# Substitution by substitution: a minibinder for a bacterial orphan protein

The target is an orphan protein from Pseudomonadota, or possibly one domain of it. Its binding site is a helical surface that mixes aromatic, aliphatic and charged side chains.

Target sequence: MDEFEKKKKEHLNPVLFEAGAGLLDSQSFEYQIAYLLYLFAKLGVEGLTLTKTTAILDDNEKKTAGQLIGLLKKHIDVDSAAEQKLAKALKARNKLVHRFLIDNIERFVDAHERTLLVKEIRELRGQIRASIKSLDPLIILLSKYVENEPVDIYLKEAKGAFMLSFEA

Starting 82-residue minibinder: SLLEKLSPSLSGILKGFVEALKNMVKNMPEKQAKRVKKYIKKLEKLAEKAEKPLSPRERFNIQRYVDMEIFDELDEIFDELS

Backbone model:
Amino acid sequence: MDEFEKKKKEHLNPVLFEAGAGLLDSQSFEYQIAYLLYLFAKLGVEGLTLTKTTAILDDNEKKTAGQLIGLLKKHIDVDSAAEQKLAKALKARNKLVHRFLIDNIERFVDAHERTLLVKEIRELRGQIRASIKSLDPLIILLSKYVENEPVDIYLKEAKGAFMLSFEA
Amino acid sequence: SLLEKLSPSLSGILKGFVEALKNMVKNMPEKQAKRVKKYIKKLEKLAEKAEKPLSPRERFNIQRYVDMEIFDELDEIFDELS
């Protein structure tokens, strides 16, 4: 590869893609937990109401990602492995959303530093996406039960499915 | 309105993401650019859908599709370029 082709690849600016994707991953992580709480409220989990969970989903009652995880743990059994995965995703989300661009702004002008930033952002995204992917089968399952069968049957299976999703 | 300025909407974020991808495509080899353009079109349609109020299920489905389908494919394409 000659110097022109090498320089041309260096002018691709994937940092903006990774930062934007990370921002969206962070929103998806938060919304997924809020949506999970909403599904549990629809299934009749004690202490969760449709009014409260809908207000959270509509951004009418603001909750931090940590508060959402705390609310989930208050009402649903979450094993140690699932708790660790959620905590890791929360740390990565907080780093991406709050301070990452400000703390690294001067690195954006250097092609080599941009390459390192891409790797750093992708690692943080990976931690967030691992949690999103682990919860996806549970949410698909709960969504079916909310629409199709009696609540008592769904609540039993939903709680079991939640535990299985994190343990697999 | 002031809150809208401080908290970007899902539609606004998707539109910004589309613009970033359109700029990156200009400097990609044609093979990868063609694949990325397919996902740009999908993201544009999702951004239009998100301009209207979404039910919780609709918003979850859009975000899931982006996370599970579009981002995985885009990450693969960008790995080929690095």

All structures and binding outcomes here are computed predictions, not laboratory measurements. Each mutant is built on and compared with the template, the best design so far, and its substitutions carry forward only if it becomes the new template.

## 1. p.Phe60Thr/p.Gln63Lys

In binder helix 3, Phe60 rests against target Gln32, Tyr35 and Ile139, while Gln63 touches target Ser28. What do threonine and lysine do in their places?

Result: Computed binding goes down. The complex cannot be modelled reliably, so the new contacts are unknown. Lost aromatic packing is a plausible cause, but the lysine could also contribute.

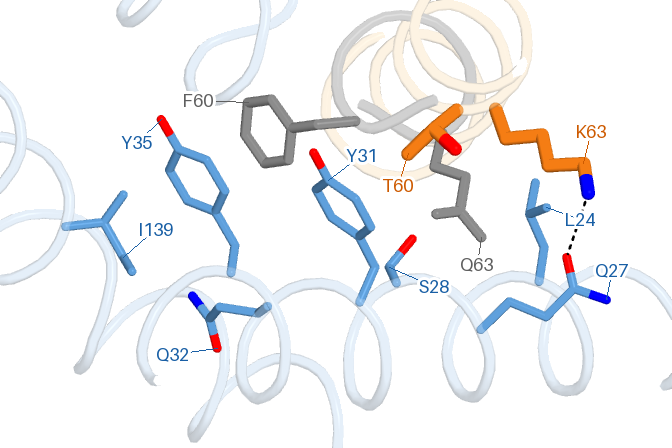
The p.Phe60Thr/p.Gln63Lys sites with target Ser28, Gln32, Tyr35 and Ile139, showing old side chains in gray, new ones in orange and target residues in blue. The close-ups each come from a single predicted structure, whose polar contacts are dashed; only those that persist from model to model count as bonds in the text.

## 2. p.Arg59Phe/p.Asp67Tyr

On the same helix, Arg59 leans on target Tyr31. Binder Asp67 hydrogen-bonds to target Ser28, makes a backbone hydrogen bond with Arg129 and lies near the like-charged Asp25. How do two aromatic replacements fare?

Result: The pair is predicted to diminish binding. No dependable structure emerges to show which substitution is responsible.

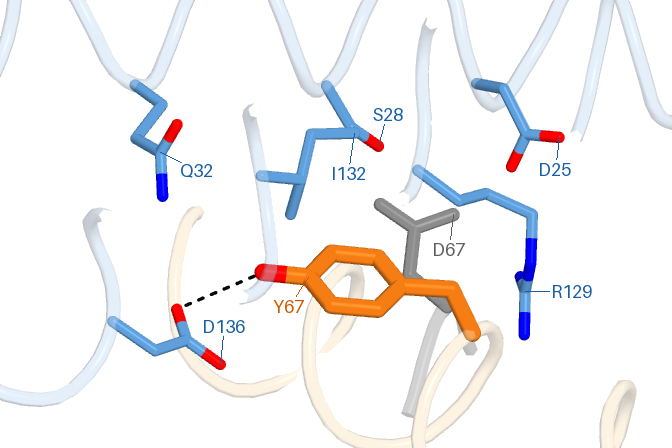
The p.Asp67Tyr substitution among target Asp25, Ser28, Arg129 and Ile132.

## 3. p.Asp67Asn

What if binder Asp67, beside target Asp25, Ser28 and Arg129, keeps its shape but loses its charge?

Result: A predicted gain makes this the new template. The binder shifts, and Asn67 hydrogen-bonds to target Asp25 instead of Ser28, touches Ile132 and keeps the backbone bond. Relieving repulsion between neighbouring carboxylates, without adding bulk, is the likely benefit.

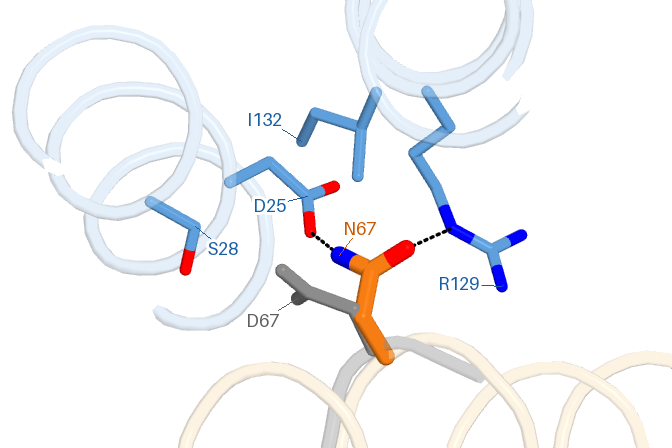
Target Asp25, Ser28, Arg129 and Ile132 around p.Asp67Asn.

## 4. p.Gln63Phe

Binder Gln63 now contacts target Ser28 and Tyr31. Does an aromatic ring make a difference?

Result: Computed binding hardly moves, and the template stays. Phe63 keeps both contacts and adds target Gln27, but binder Val66 leaves target Leu24, so the effects may cancel.

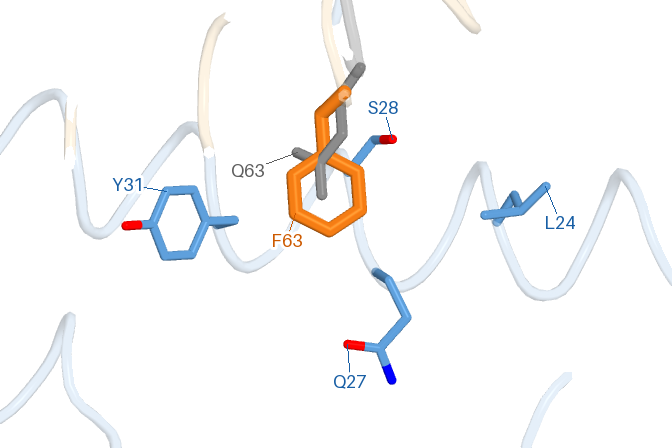
The p.Gln63Phe site with target Leu24, Gln27, Ser28 and Tyr31.

## 5. p.Arg59Asp/p.Asp72Trp

Binder Arg59 touches target Tyr31, and Asp72, further along helix 3, forms salt bridges with target Arg129 and Lys133. What follows from reversing one charge and removing the other?

Result: The predicted loss is large. The binder cannot be placed with confidence. Tryptophan cannot form those salt bridges, which probably matters, although Asp59 may share the blame.

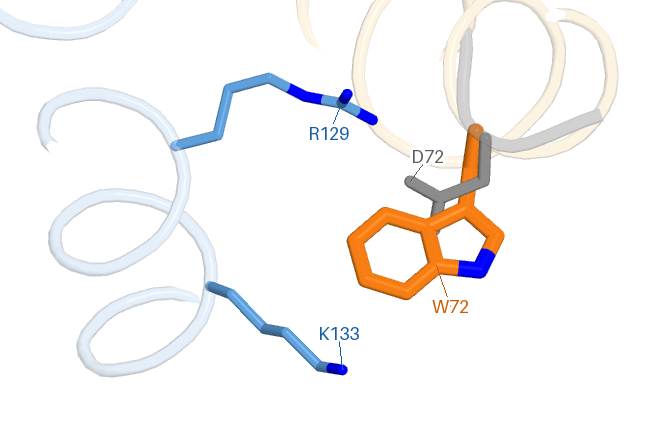
The p.Asp72Trp substitution beside target Arg129 and Lys133.

## 6. p.Arg59Gln/p.Asp75Asn

Late in binder helix 3, Asp75 sits near target Glu18 and pairs with Arg122, Arg125 and Arg129. What happens when both it and Arg59, the partner of target Tyr31, become neutral amides?

Result: This is predicted to destabilize the complex. Gln59 still reaches Tyr31, but Asn75 only grazes the target. The binder shifts, and its Asp72 loses target Lys133. Weaker charge pairing is a reasonable explanation, though neither substitution is tested alone.

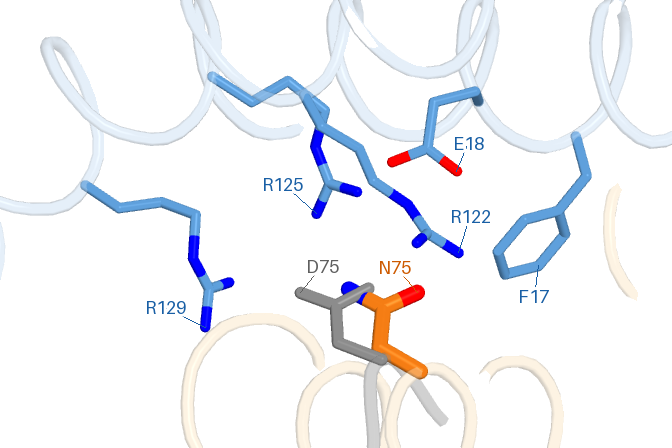
The p.Asp75Asn site with target Glu18, Arg122, Arg125 and Arg129.

## 7. p.Asn67His

Binder Asn67 has hydrogen bonds with target Asp25 and Arg129 and touches Ile132. How does histidine compare?

Result: It is predicted to be harmless but no better, so asparagine stays. His67 hydrogen-bonds to target Asp25 and Ser28 and contacts Leu24 and Ile132. Elsewhere, binder Asp75 loses its salt bridge to target Arg125, perhaps offsetting the added contacts.

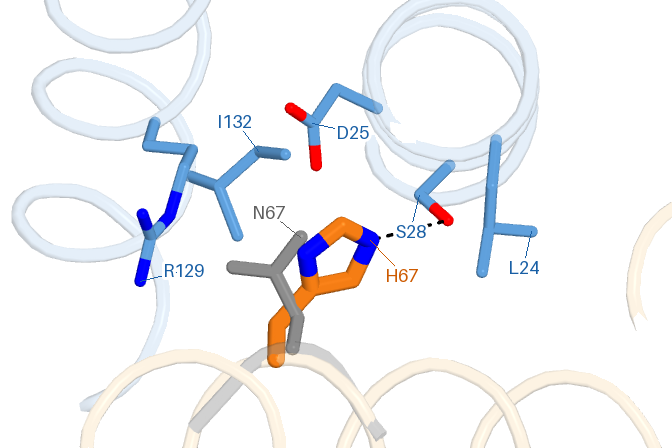
Target Leu24, Asp25, Ser28 and Ile132 around p.Asn67His.

## 8. p.Ala20Val/p.Asn23Ser

In binder helix 1, Ala20 only brushes target Phe17, and Asn23 scarcely reaches target Asn13. What comes of enlarging the first and shortening the second?

Result: Computed binding goes up, and both substitutions enter the template. Val20 nestles against target Leu16 and Phe17, while Ser23 hydrogen-bonds to target Asn13. Valine probably covers hydrophobic surface that alanine leaves open, but the two contributions are not separated.

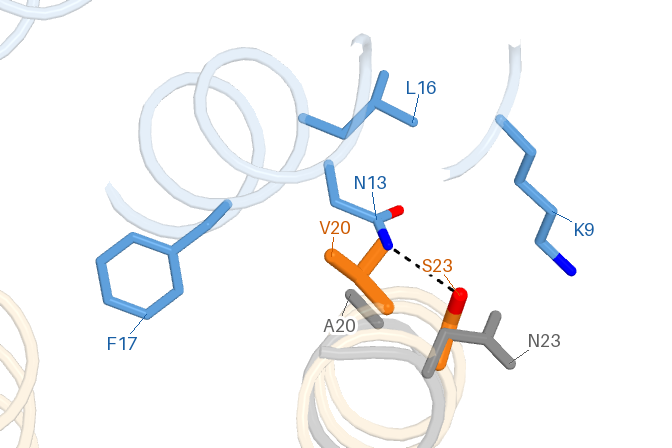
The p.Ala20Val/p.Asn23Ser pair with target Asn13, Leu16 and Phe17.

## 9. p.Pro8Ala/p.Met68Phe

Pro8, in a binder loop, makes a backbone hydrogen bond with target Gln27. Met68 in helix 3 lies against target Lys133 and Asp136. How does the complex respond to alanine and phenylalanine?

Result: The combination is predicted to be harmful. Ala8 has no lasting contact, and Phe68 meets target Arg129, Ile132 and Lys133. The binder shifts, and helix 1 loses packing against target Leu16 and Leu24. A looser loop or the rigid ring could be responsible.

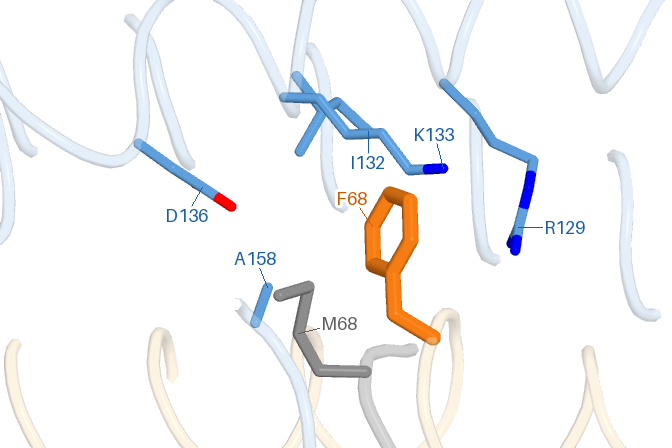
The p.Met68Phe site with target Arg129, Ile132, Lys133 and Asp136.

## 10. p.Met68Tyr/p.Asp72Trp

Binder Met68 contacts target Lys133 and Asp136, a turn away from the salt bridges between binder Asp72 and target Arg129 and Lys133. What if both become large aromatics?

Result: Computed binding goes down sharply. Tyr68 hydrogen-bonds to target Asp136 and the Lys133 backbone, but Trp72 makes only glancing contact with Arg129. Both mutants carrying Trp72 show large predicted losses, which points to the missing salt bridges without isolating them.

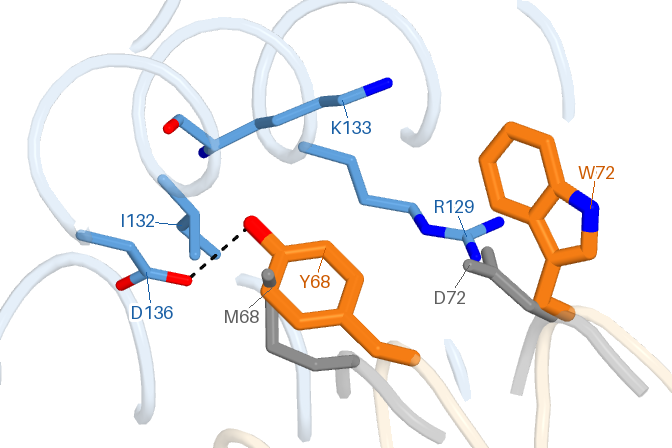
The p.Met68Tyr/p.Asp72Trp pair beside target Arg129, Lys133 and Asp136.

## 11. p.Asn67Val/p.Met68Leu

In the current template, Asn67 touches target Ile132 and keeps its backbone bond with Arg129, but no longer bonds to Asp25. Binder Met68 still meets target Lys133 and Asp136. What do branched aliphatic side chains do here?

Result: They are predicted to boost binding, and both are kept. Val67 packs against target Leu24 and Asp25 with the backbone bond intact, while Leu68 adds target Ile132 to methionine's contacts. Together they seem to fit the nonpolar surface between Leu24 and Ile132 more closely.

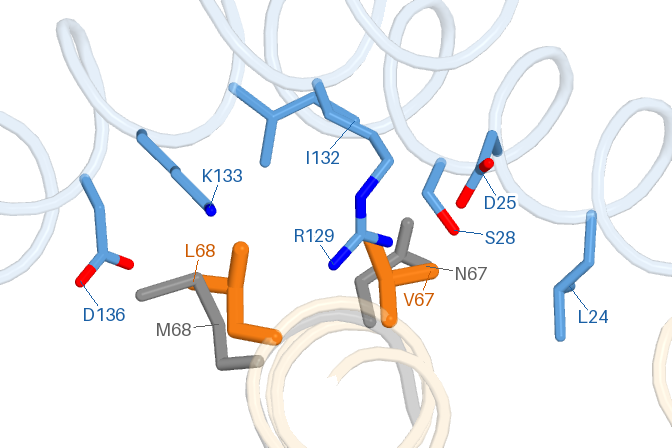
Target Leu24, Asp25, Ile132 and Lys133 around p.Asn67Val/p.Met68Leu.

## 12. p.Asn27Ala/p.Met28Ile/p.Arg64His

Asn27 ends binder helix 1 and skims target Glu10, while loop residue Met28 has no stable target contact. Arg64 in helix 3 forms a salt bridge with target Asp136. What is the effect of replacing all three?

Result: Predicted binding is about level, leaving the template unchanged. Ala27 and Ile28 make no steady contact. His64 hydrogen-bonds to target Asp136, which may compensate for the salt bridge.

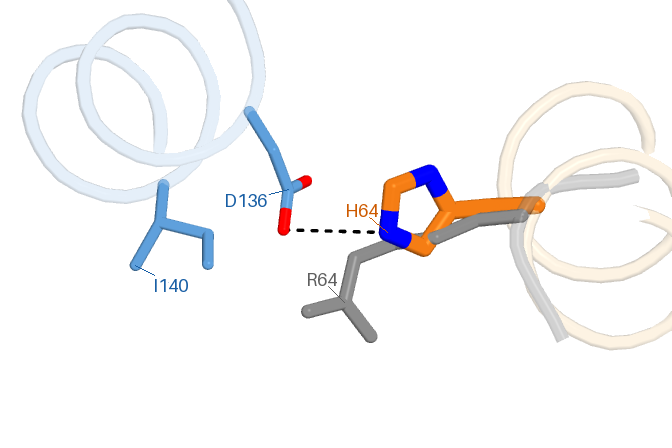
The p.Arg64His substitution with target Asp136 and Ile140.

## 13. p.Phe71Lys/p.Asp75Thr

Phe71 in binder helix 3 covers target Ala21, Leu24 and Asp25. Binder Asp75 touches target Arg122 and pairs with Arg125. How do lysine and threonine perform?

Result: The outcome is a predicted loss. Lys71 forms a salt bridge with target Asp25 but sits near the positive Arg125 and Arg129, and Thr75 hardly engages the target. Repulsion, reduced aromatic packing and the missing acid could each contribute.

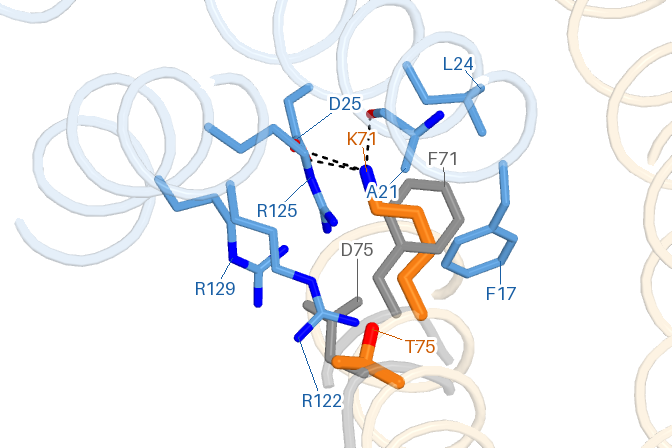
The p.Phe71Lys/p.Asp75Thr pair with target Ala21, Asp25, Arg122, Arg125 and Arg129.

## 14. p.Pro56Arg

Early in binder helix 3, Pro56 sits against target Tyr35 and Leu57. What does a long, positive side chain change?

Result: Computed binding stays much the same, and proline remains. Arg56 contacts target Thr54 and Leu57 and forms a salt bridge with Asp58. Contacts lost at binder Pro8, Val20 and Met24 may balance that addition.

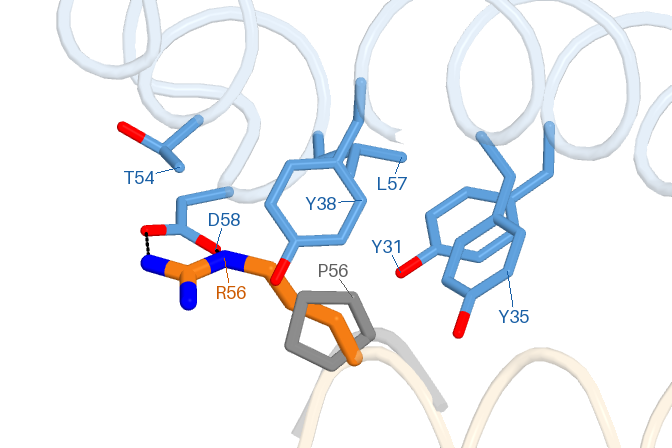
The p.Pro56Arg site with target Tyr35, Thr54, Leu57 and Asp58.

## 15. p.Leu6Phe/p.Phe17Ile/p.Ser23Asn

Binder loop residue Leu6 has no consistent target contact. In helix 1, the binder's own Phe17 meets target Phe17, Gly20 and Ala21, and Ser23 hydrogen-bonds to target Asn13. What happens when these three change together?

Result: The trio is predicted to stabilize the complex and becomes the template. Phe6 reaches target Leu16 and Gly20, Ile17 contacts target Phe17 and Gly20, and binder Leu3 picks up target Phe100. Broader hydrophobic coverage is the likely reason. The restored Asn23 gives up the hydrogen bond, suggesting that it is dispensable.

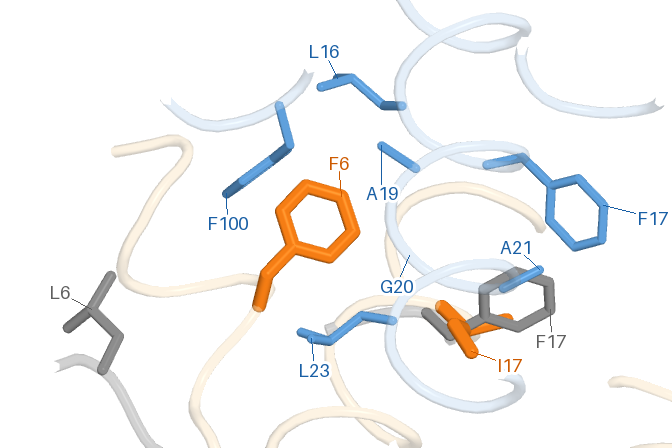
The p.Leu6Phe/p.Phe17Ile sites with target Leu16, Phe17, Gly20 and Phe100.

## What this target wants from a binder

Mutant 15 is the best design overall, with a confidently modelled interface and a large predicted gain over the start. Its net changes are p.Leu6Phe/p.Phe17Ile/p.Ala20Val/p.Asp67Val/p.Met68Leu.

Final sequence: SLLEKFSPSLSGILKGIVEVLKNMVKNMPEKQAKRVKKYIKKLEKLAEKAEKPLSPRERFNIQRYVVLEIFDELDEIFDELS

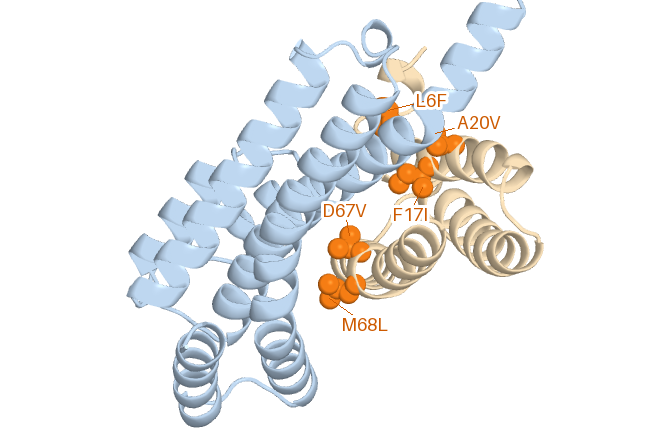
The whole final complex, with the target pale blue, the binder pale orange and side chains that differ from the start as orange spheres.

The predictions favor hydrophobic coverage of target Leu16, Phe17, Gly20, Ala21 and Leu24. Binder Phe6, Ile13, Ile17, Val20 and Leu21 supply it, together with Val66, Phe71, Leu74 and Phe78 on helix 3. Binder Phe60 extends the packing to target Tyr35 and Ile139.

Beside target Asp25, binder position 67 does best with a modest, uncharged side chain, and valine paired with Leu68 is the most favored arrangement tried. Acids are favored at binder positions 72 and 75, facing target Arg122, Arg125, Arg129 and Lys133, a basic patch that binder Asp79 also engages. Binder positions 56, 63 and 64 each tolerate a quite different side chain.

The clearest thing to avoid is negative charge at binder position 67. Combined substitutions also argue, less directly, against removing the acids at 72 and 75, placing large aromatics at 67, 68 or 72, swapping Phe60 or Phe71 for polar residues, and replacing Pro8 or Arg59.